The target is a bacterial GIY-YIG domain-containing protein.

Target sequence: MANRTYYVYLLSNKSGSVLYVGVTNDLQRRVLEHKSGYNPGSFTSRYKVHKLVWWEELPSPEEAIAREKQLKGGSRARKVQLIQAHNPQWLDLSQGWYD

Starting nanobody, numbered sequentially along the chain: QVQLVESGGGSVQAGGSLRLSCAASGSNIDSYRLAWFRQAPGKGREGVAVIHVFTYYNDAVKGRFTISQDNAKNTLYLQMNSLKPEDTAMYYCAAASIGRYVSNLRGPEEYDYWGQGTQVTVSS

Predicted starting complex, target first:
């Protein structure tokens, strides 16, 4: 049985001052949409929030949606803690995906 | 980066209860996927319980064991009720720093940080 993987991810602007929480079943496509400004009225397009700074994989849409809500409802400090624990240099983790 | 120390193991008679603790230092446990594993003599490590967004339990312990965490104390717990001789094992707490989570209970190879273990012995 082919099971889908679901992703909850964090984007930041260049400085790391603005964070965005998203959920998707196709991370590469979704990150490209954010970077390309596919949706020009969106938050990430308006504030240039395009750097993929963290993600995690979840086994179901229900758990992924619950995780997204948990992170959106939580503090900035909590999200920064996740990034610092797993990507302390705040690298763009999608670098090289679209070459 | 995170260091984990288990406690609360011991000997009990069948039907008894124990609560295991896993104290973390060096990093906030809220940033990790956390699990309890156990290893009986002559066997591999098997997953007991996982806590993240949802909790997942090995079928052998469902309804008897409860995983929980206290982020303020930076501590993971395993409440073990209605213990059976088959639960006799060394119990380990584990944390994954990079979360690829495709199934409910993942094997030990998916976890980066481990405690030294605490022995649980259940006599009949």
């Amino acid at each position: 049985m082919a099971n889908r993987t679901y992703y909850v991810y964090l984007l930041s602007n260049k400085s790391g001052s603005v964070l965005y929480v998203g959920v998707t079943n196709d991370l590469q496509r979704r990150v490209l949409e954010h970077k390309s400004g596919y949706n020009p009225g969106s938050f990430t397009s308006r504030y240039k929030v395009h750097k993929l700074v963290w993600w995690e994989e979840l086994p179901s849409p229900e758990e992924a949606i619950a995780r997204e809500k948990q992170l959106k409802g939580g503090s900035r400090a909590r999200k920064v803690q996740l990034i610092q624990a797993h990507n302390p240099q705040w690298l763009d983790l999608s670098q090289g995906w679209y070459d | 980066q995170v260091q984990l120390v288990e406690s609360g193991g011991g000997s009990v008679q069948a039907g008894g209860s124990l609560r295991l603790s896993c104290a973390a230092s060096g990093s906030n446990i809220d940033s990790y996927r956390l699990a309890w594993f156990r290893q009986a003599p002559g066997k591999g490590r098997e997953g007991v319980a996982v806590i993240h967004v949802f909790t997942y339990y090995n079928d052998a312990v469902k309804g008897r064991f409860t995983i929980s965490q206290d982020n303020a104390k930076n501590t993971l717990y395993l409440q073990m009720n209605s213990l059976k001789p088959e639960d006799t094992a060394m119990y380990y707490c584990a944390a994954a720093s990079i979360g690829r989570y495709v199934s409910n209970l993942r094997g030990p190879e998916e976890y980066d940080y481990w405690g030294q273990g605490t022995q649980v012995t259940v006599s009949s």

All structures and effects on binding described here are computed by a model, not measured.

What do D30E/S31A do in the binder's CDR1, where D30 forms a salt bridge with target R78 and the backbone of S31 hydrogen-bonds to target H86?

Result: The modelled interface is essentially unchanged, and the starting design remains the incumbent. Both contacts survive, probably because glutamate keeps the charge and a backbone bond needs no serine hydroxyl.

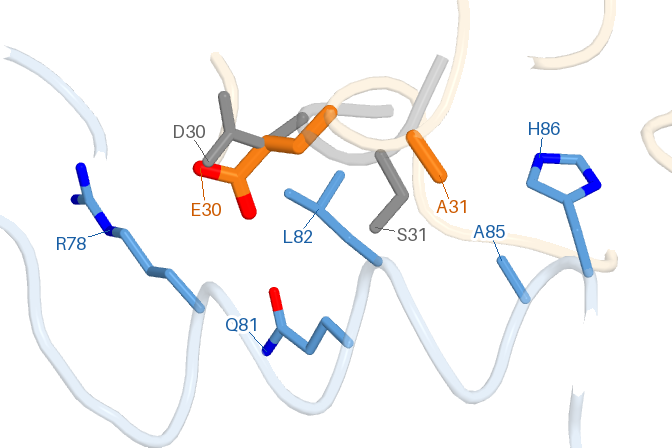
D30E/S31A beside target R78 and H86, with old side chains gray, new ones orange and target residues blue. Throughout, dashed lines are the polar contacts of just the one model drawn; the text counts only contacts that most of the models share.

How does F54L/Y56P/S97N fare? In CDR2, F54 packs against target helix residues E62, E63 and A66, and Y56 rests on E63 and hydrogen-bonds to it. In CDR3, S97 grazes target H86.

Result: The modelled interface deteriorates sharply, with no reliable placement of the binder. Losing both aromatic rings from the helix contact is a plausible cause, and proline may also distort the loop.

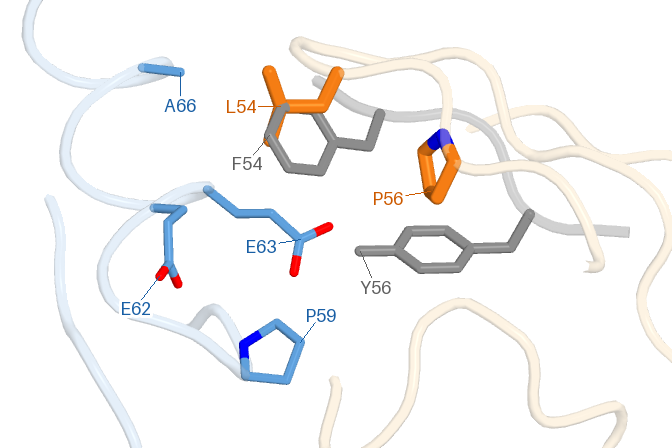
F54L/Y56P near target E62, E63 and A66.

What if F54L comes with G99E instead, changing both the ring on the target helix and a CDR3 glycine that brushes target E56 and E57?

Result: Again the model cannot settle on a pose, and the interface deteriorates greatly. Leucine may cover the helix poorly, or the added glutamate may be repelled by the acidic strand.

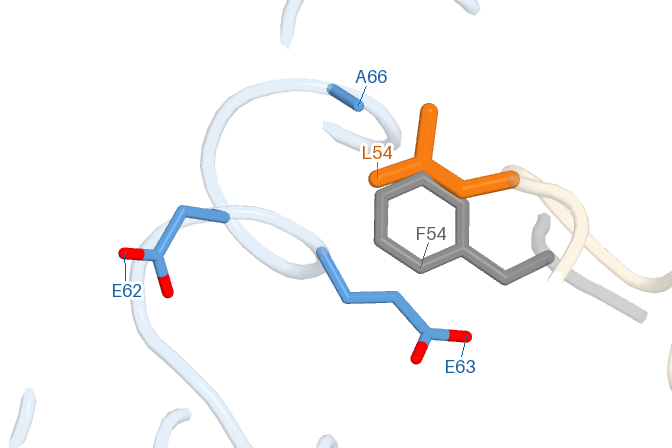
F54L beside target E62, E63 and A66.

Where does N28L/H52Q lead? N28 in CDR1 lightly contacts target Q81, while H52 in CDR2 hydrogen-bonds to target E56.

Result: A large deterioration follows, leaving the pose uncertain. Glutamine can donate hydrogen bonds too, so histidine's shape may matter, although N28L could also be responsible.

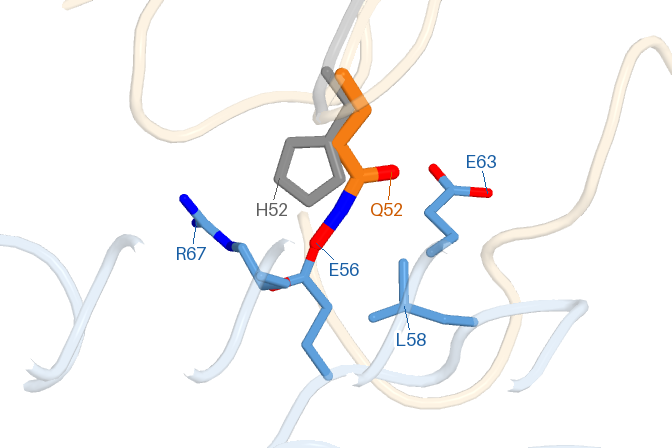
H52Q near target E56, E63 and R67.

What about N28D/H52F/Y101R, which alters those same sites by target Q81 and E56, along with a CDR3 tyrosine lying against target P59?

Result: The modelled interface deteriorates severely, and no dependable pose emerges. Phenylalanine supplies a ring but cannot hydrogen-bond to E56, which may explain part of the loss.

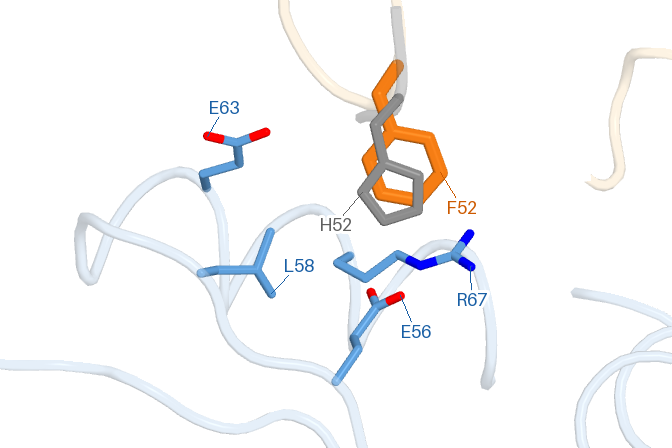
H52F near target E56, E63 and R67.

How does CDR3 respond to S97D/Y101N, given that S97 skims target H86 and Y101 packs against target P59?

Result: The modelled interface holds about level, so the incumbent stays. D97 gains a hydrogen bond to H86, while N101 gives up the packing and only grazes target E57. Gain and loss may cancel, or neither may matter much.

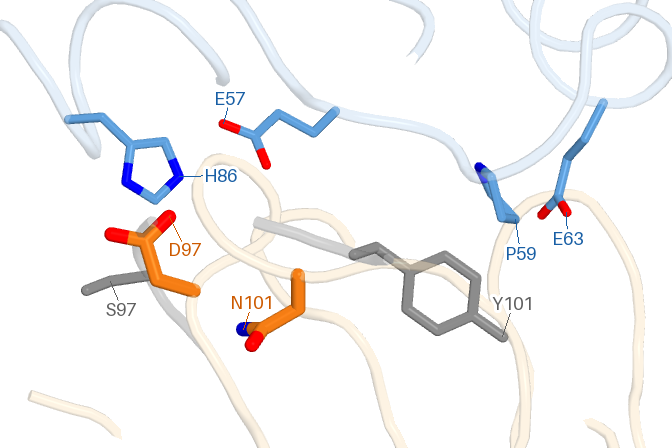
S97D/Y101N near target E57, P59 and H86.

What happens with S31W/V53H/Y101V? The backbone of S31 bonds to target H86, V53 in CDR2 nestles against target E63, A66 and R67, and Y101 lies on target P59.

Result: With no trustworthy pose, the modelled interface deteriorates markedly. The larger side chains at 31 and 53 may crowd the target's helices.

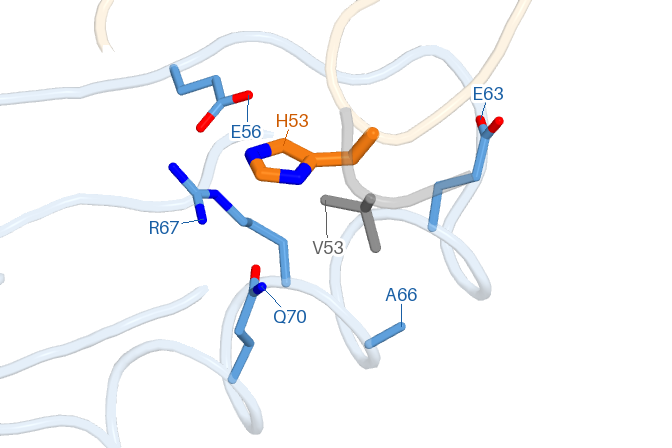
V53H beside target E63, A66 and R67.

What does H52I/G99F do, replacing the histidine bonded to target E56 and the glycine just touching target E56 and E57?

Result: The modelled interface deteriorates steeply and the binder's position becomes unclear. Neither new side chain can hydrogen-bond, a likely drawback beside charged carboxylates.

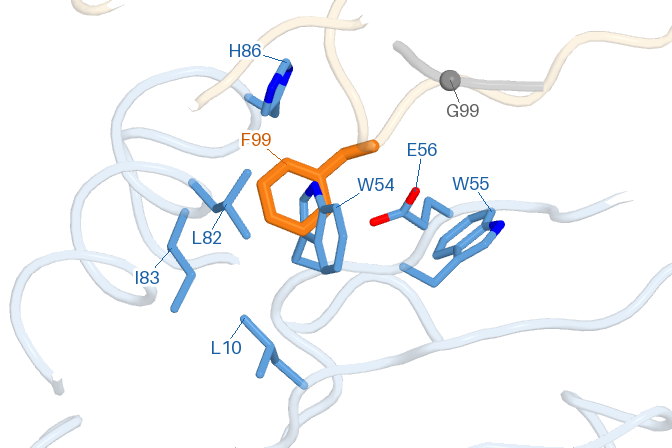
G99F near target W54, W55 and E56, overlaid on the incumbent's pose.

How does V53E/Y56E/R100Y turn out? V53 packs against target E63, A66 and R67, Y56 bonds to E63, and R100 in CDR3 brushes target E57.

Result: This candidate yields no convincing pose and a large deterioration. Placing glutamates next to the target's E63 probably creates repulsion.

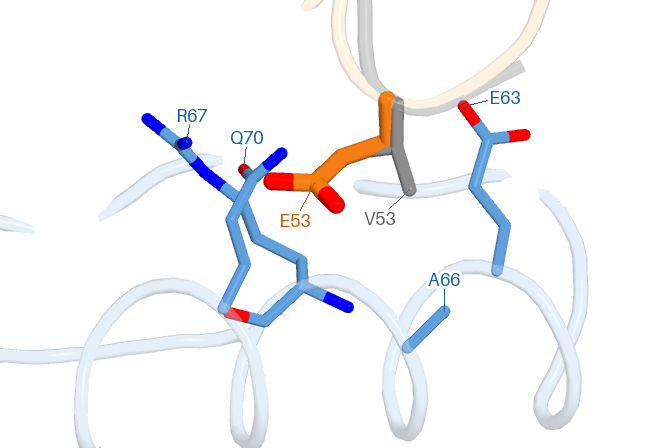
V53E beside target E63, A66 and R67, overlaid on the incumbent's pose.

What follows from Y32E/V102Y, where Y32 in CDR1 leans on target H86 and V102 in CDR3 lightly touches target E57 and P59?

Result: The modelled interface deteriorates, and the pose is in doubt. Glutamate lacks the flat ring that lay against H86, though added bulk at 102 may also contribute.

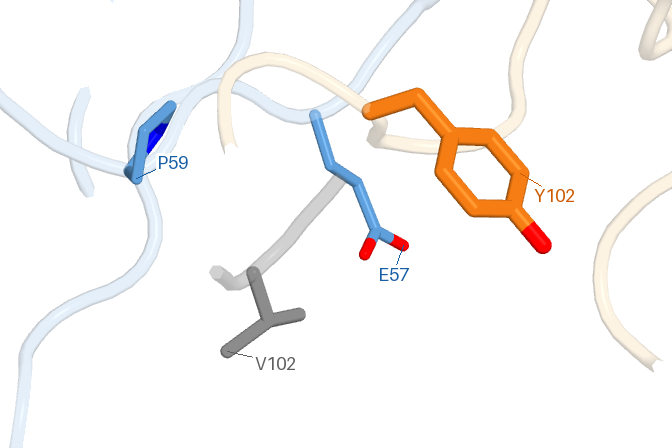
V102Y near target E57 and P59, overlaid on the incumbent's pose.

What comes of I98L/G99R/Y101N in CDR3? I98 grazes target H86, G99 skims target E56 and E57, and Y101 packs against target P59.

Result: The modelled interface improves, making this candidate the incumbent. L98 packs against target W54 and E56 and forms a backbone-to-backbone hydrogen bond with E57. R99 lies on target W55, while N101 only brushes E57, L58 and P59. Elsewhere, binder R33 bonds to the E57 backbone and H52 packs against target R67. The loop seems to fit the target's strand more closely, though no single substitution can be credited.

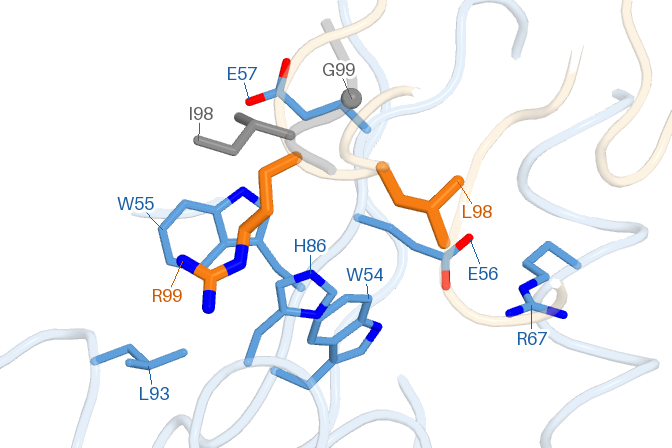
I98L/G99R near target W54, W55, E56 and E57, with the earlier binder overlaid on the candidate's pose.

What does S31A/R100S do to this incumbent, in which S31 only skims target L82, A85 and H86, and R100 grazes target E57?

Result: The modelled interface improves, and both substitutions are carried forward. The A31 backbone bonds to H86, while S100 remains marginal. Binder N28 gains a hydrogen bond to target Q81, and D30 adds a salt bridge and a backbone hydrogen bond with target R67. CDR1 appears better seated, but S31A brought no gain alongside D30E earlier, so context may matter.

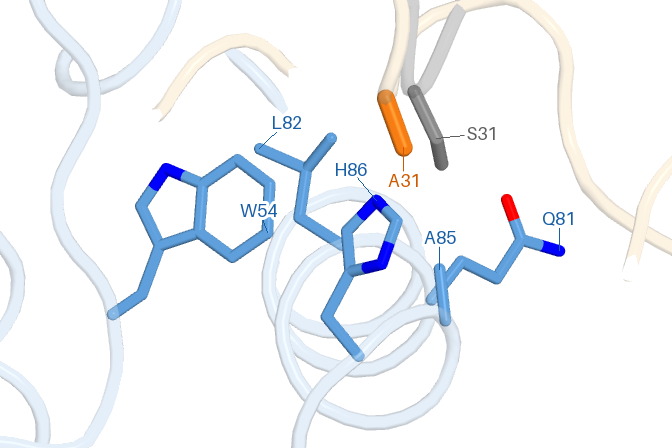
S31A near target L82, A85 and H86.

How does A31F/F54R/L98K fare? The A31 backbone bonds to target H86. F54 covers target E62, E63 and A66, with a backbone bond to E63. L98 packs against target W54 and E56 and pairs with the E57 backbone.

Result: The modelled interface deteriorates heavily, without a credible pose. Positive charges might seem suited to these glutamates, but losing hydrophobic packing, or crowding position 31, probably outweighs any attraction.

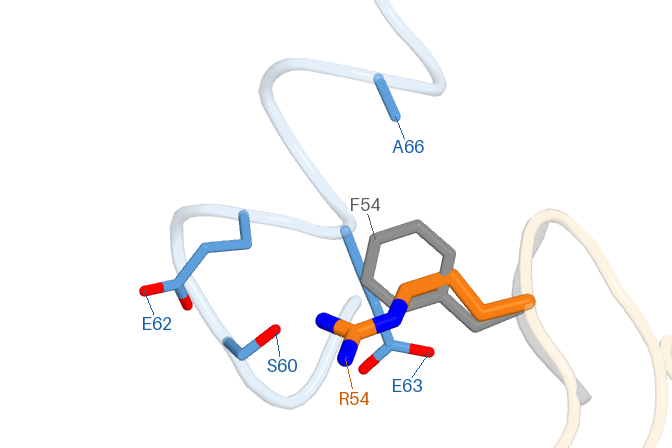
F54R beside target E62, E63 and A66.

What about N28T/S100R, which replaces the asparagine bonded to target Q81 and restores arginine where serine brushes target E57?

Result: The modelled interface improves, and this candidate becomes the incumbent. T28 packs against Q81 in place of the hydrogen bond, and A31 now packs against target W54. R100 still hardly reaches E57, and binder R33 loses its bond to that residue's backbone. A subtle shift of CDR1 may help, but the contacts do not clearly explain the gain.

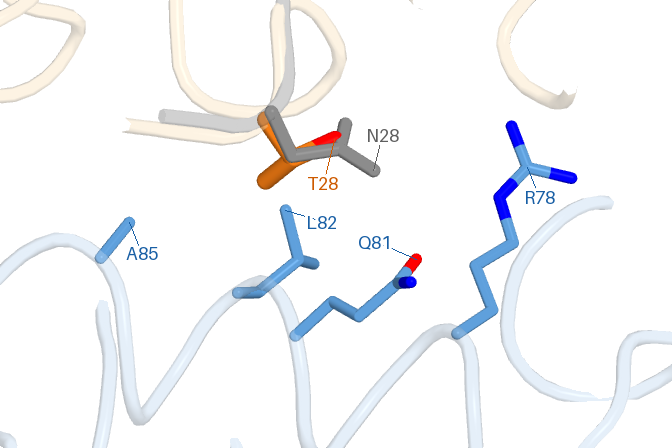
N28T near target R78, Q81 and L82.

Where does R99Q/N101Y lead? R99 now packs on target W55 and bonds to its backbone, while N101 hydrogen-bonds to target T5 and, through its backbone, to target E57.

Result: The modelled interface deteriorates, so the incumbent stands. Q99 keeps the W55 contacts and adds packing on target W54 and H86, but Y101 merely rests on E57. The lost bonds at 101, or the lost positive charge near an acidic strand, may be the cost.

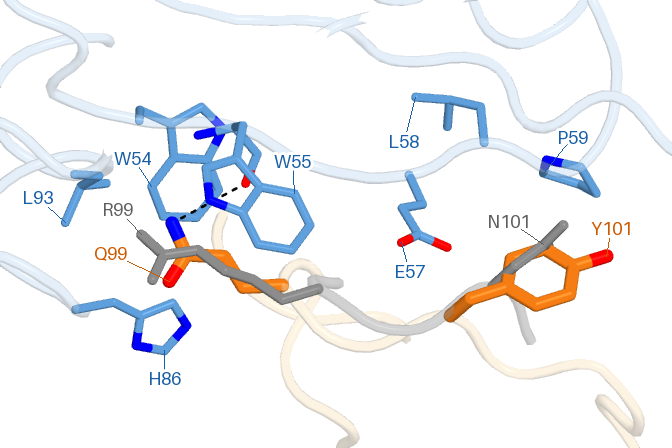
R99Q/N101Y near target W54, W55, E57 and H86.

What happens with V53I/F54H, at the CDR2 pair that together covers target E62, E63, A66 and R67?

Result: The modelled interface deteriorates drastically and the pose becomes unreliable. Both changes look modest, which suggests a tight fit: isoleucine may be too large, or histidine too polar over A66.

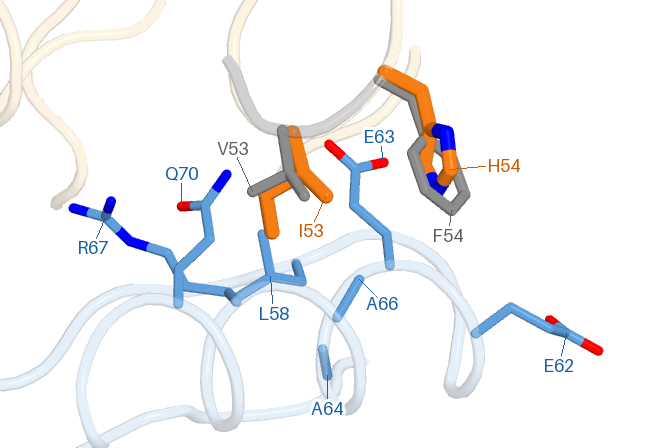
V53I/F54H near target E62, E63, A66 and R67, overlaid on the incumbent's pose.

What does Y32F/R100N do, with Y32 lying against target H86 and R100 skimming target E57?

Result: Little changes in the modelled interface overall, and the incumbent is kept. F32 still packs against H86, suggesting that the ring matters more than the hydroxyl. N100 stays peripheral, V102 gains packing on E57, and N101 loses its bonds to target T5 and E57, so those bonds do not appear essential.

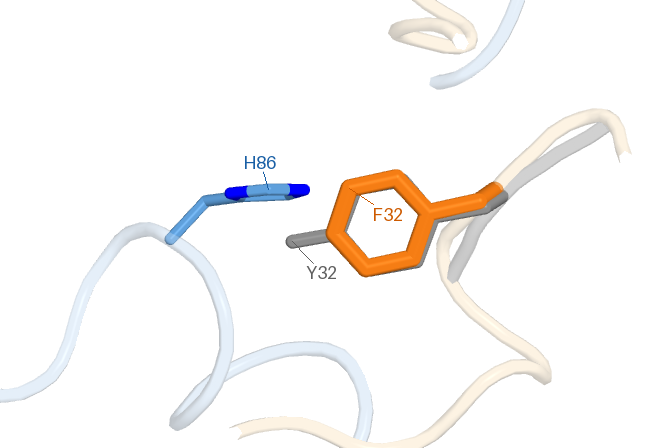
Y32F beside target H86.

How does D30V/R100Y turn out? D30 forms salt bridges with target R67 and R78, bonds to R67 through its backbone and packs against target L82. R100 brushes target E57.

Result: The model finds no secure pose, and the interface deteriorates greatly. Removing the negative charge between the arginines is the likely cause, although tyrosine at 100, also present in an earlier large loss, cannot be excluded.

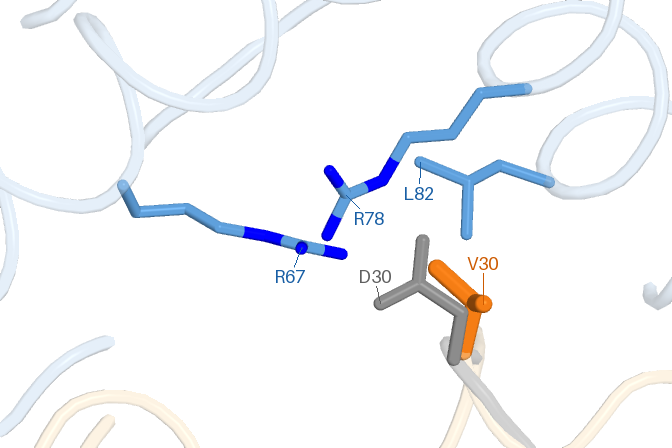
D30V near target R67, R78 and L82, overlaid on the incumbent's pose.

The best design overall carries N28T/S31A/I98L/G99R/Y101N. Its modelled interface is far better than the starting one and is predicted with confidence.

Final sequence: QVQLVESGGGSVQAGGSLRLSCAASGSTIDAYRLAWFRQAPGKGREGVAVIHVFTYYNDAVKGRFTISQDNAKNTLYLQMNSLKPEDTAMYYCAAASLRRNVSNLRGPEEYDYWGQGTQVTVSS

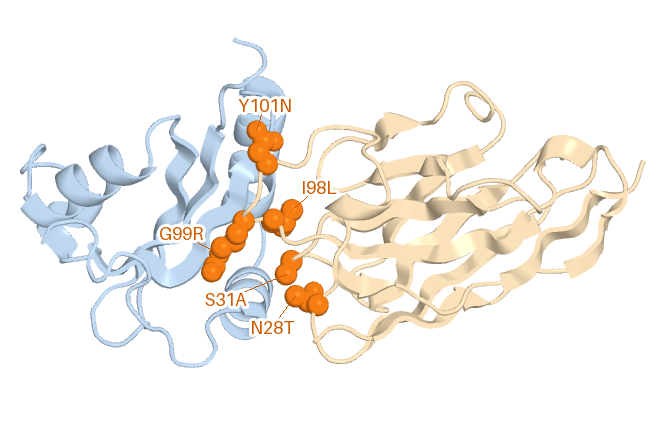
The final complex, with the target pale blue, the binder pale orange and side chains that differ from the start as orange spheres.

What does this target want from a binder? Since the substitutions came in groups, each preference is an inference. In CDR1, the predictions favor an acidic residue at 30 facing target R67 and R78, a small one at 31 and an aromatic ring at 32 against target H86. Threonine at 28 suits target Q81, and binder R33 ends in a salt bridge with target E63.

In CDR2, they favor keeping H52 for its bond to target E56, and V53, F54 and Y56 against the target helix around E63 and A66. Every candidate altering these positions fared far worse. In CDR3, they favor leucine at 98, arginine at 99 and asparagine at 101 along the target strand from W54 to E57, while position 100 accepts several polar side chains.

The predictions argue against bulk at 31, loss of the charge at 30 or the rings at 32 and 54, and new acidic side chains facing the target's glutamates.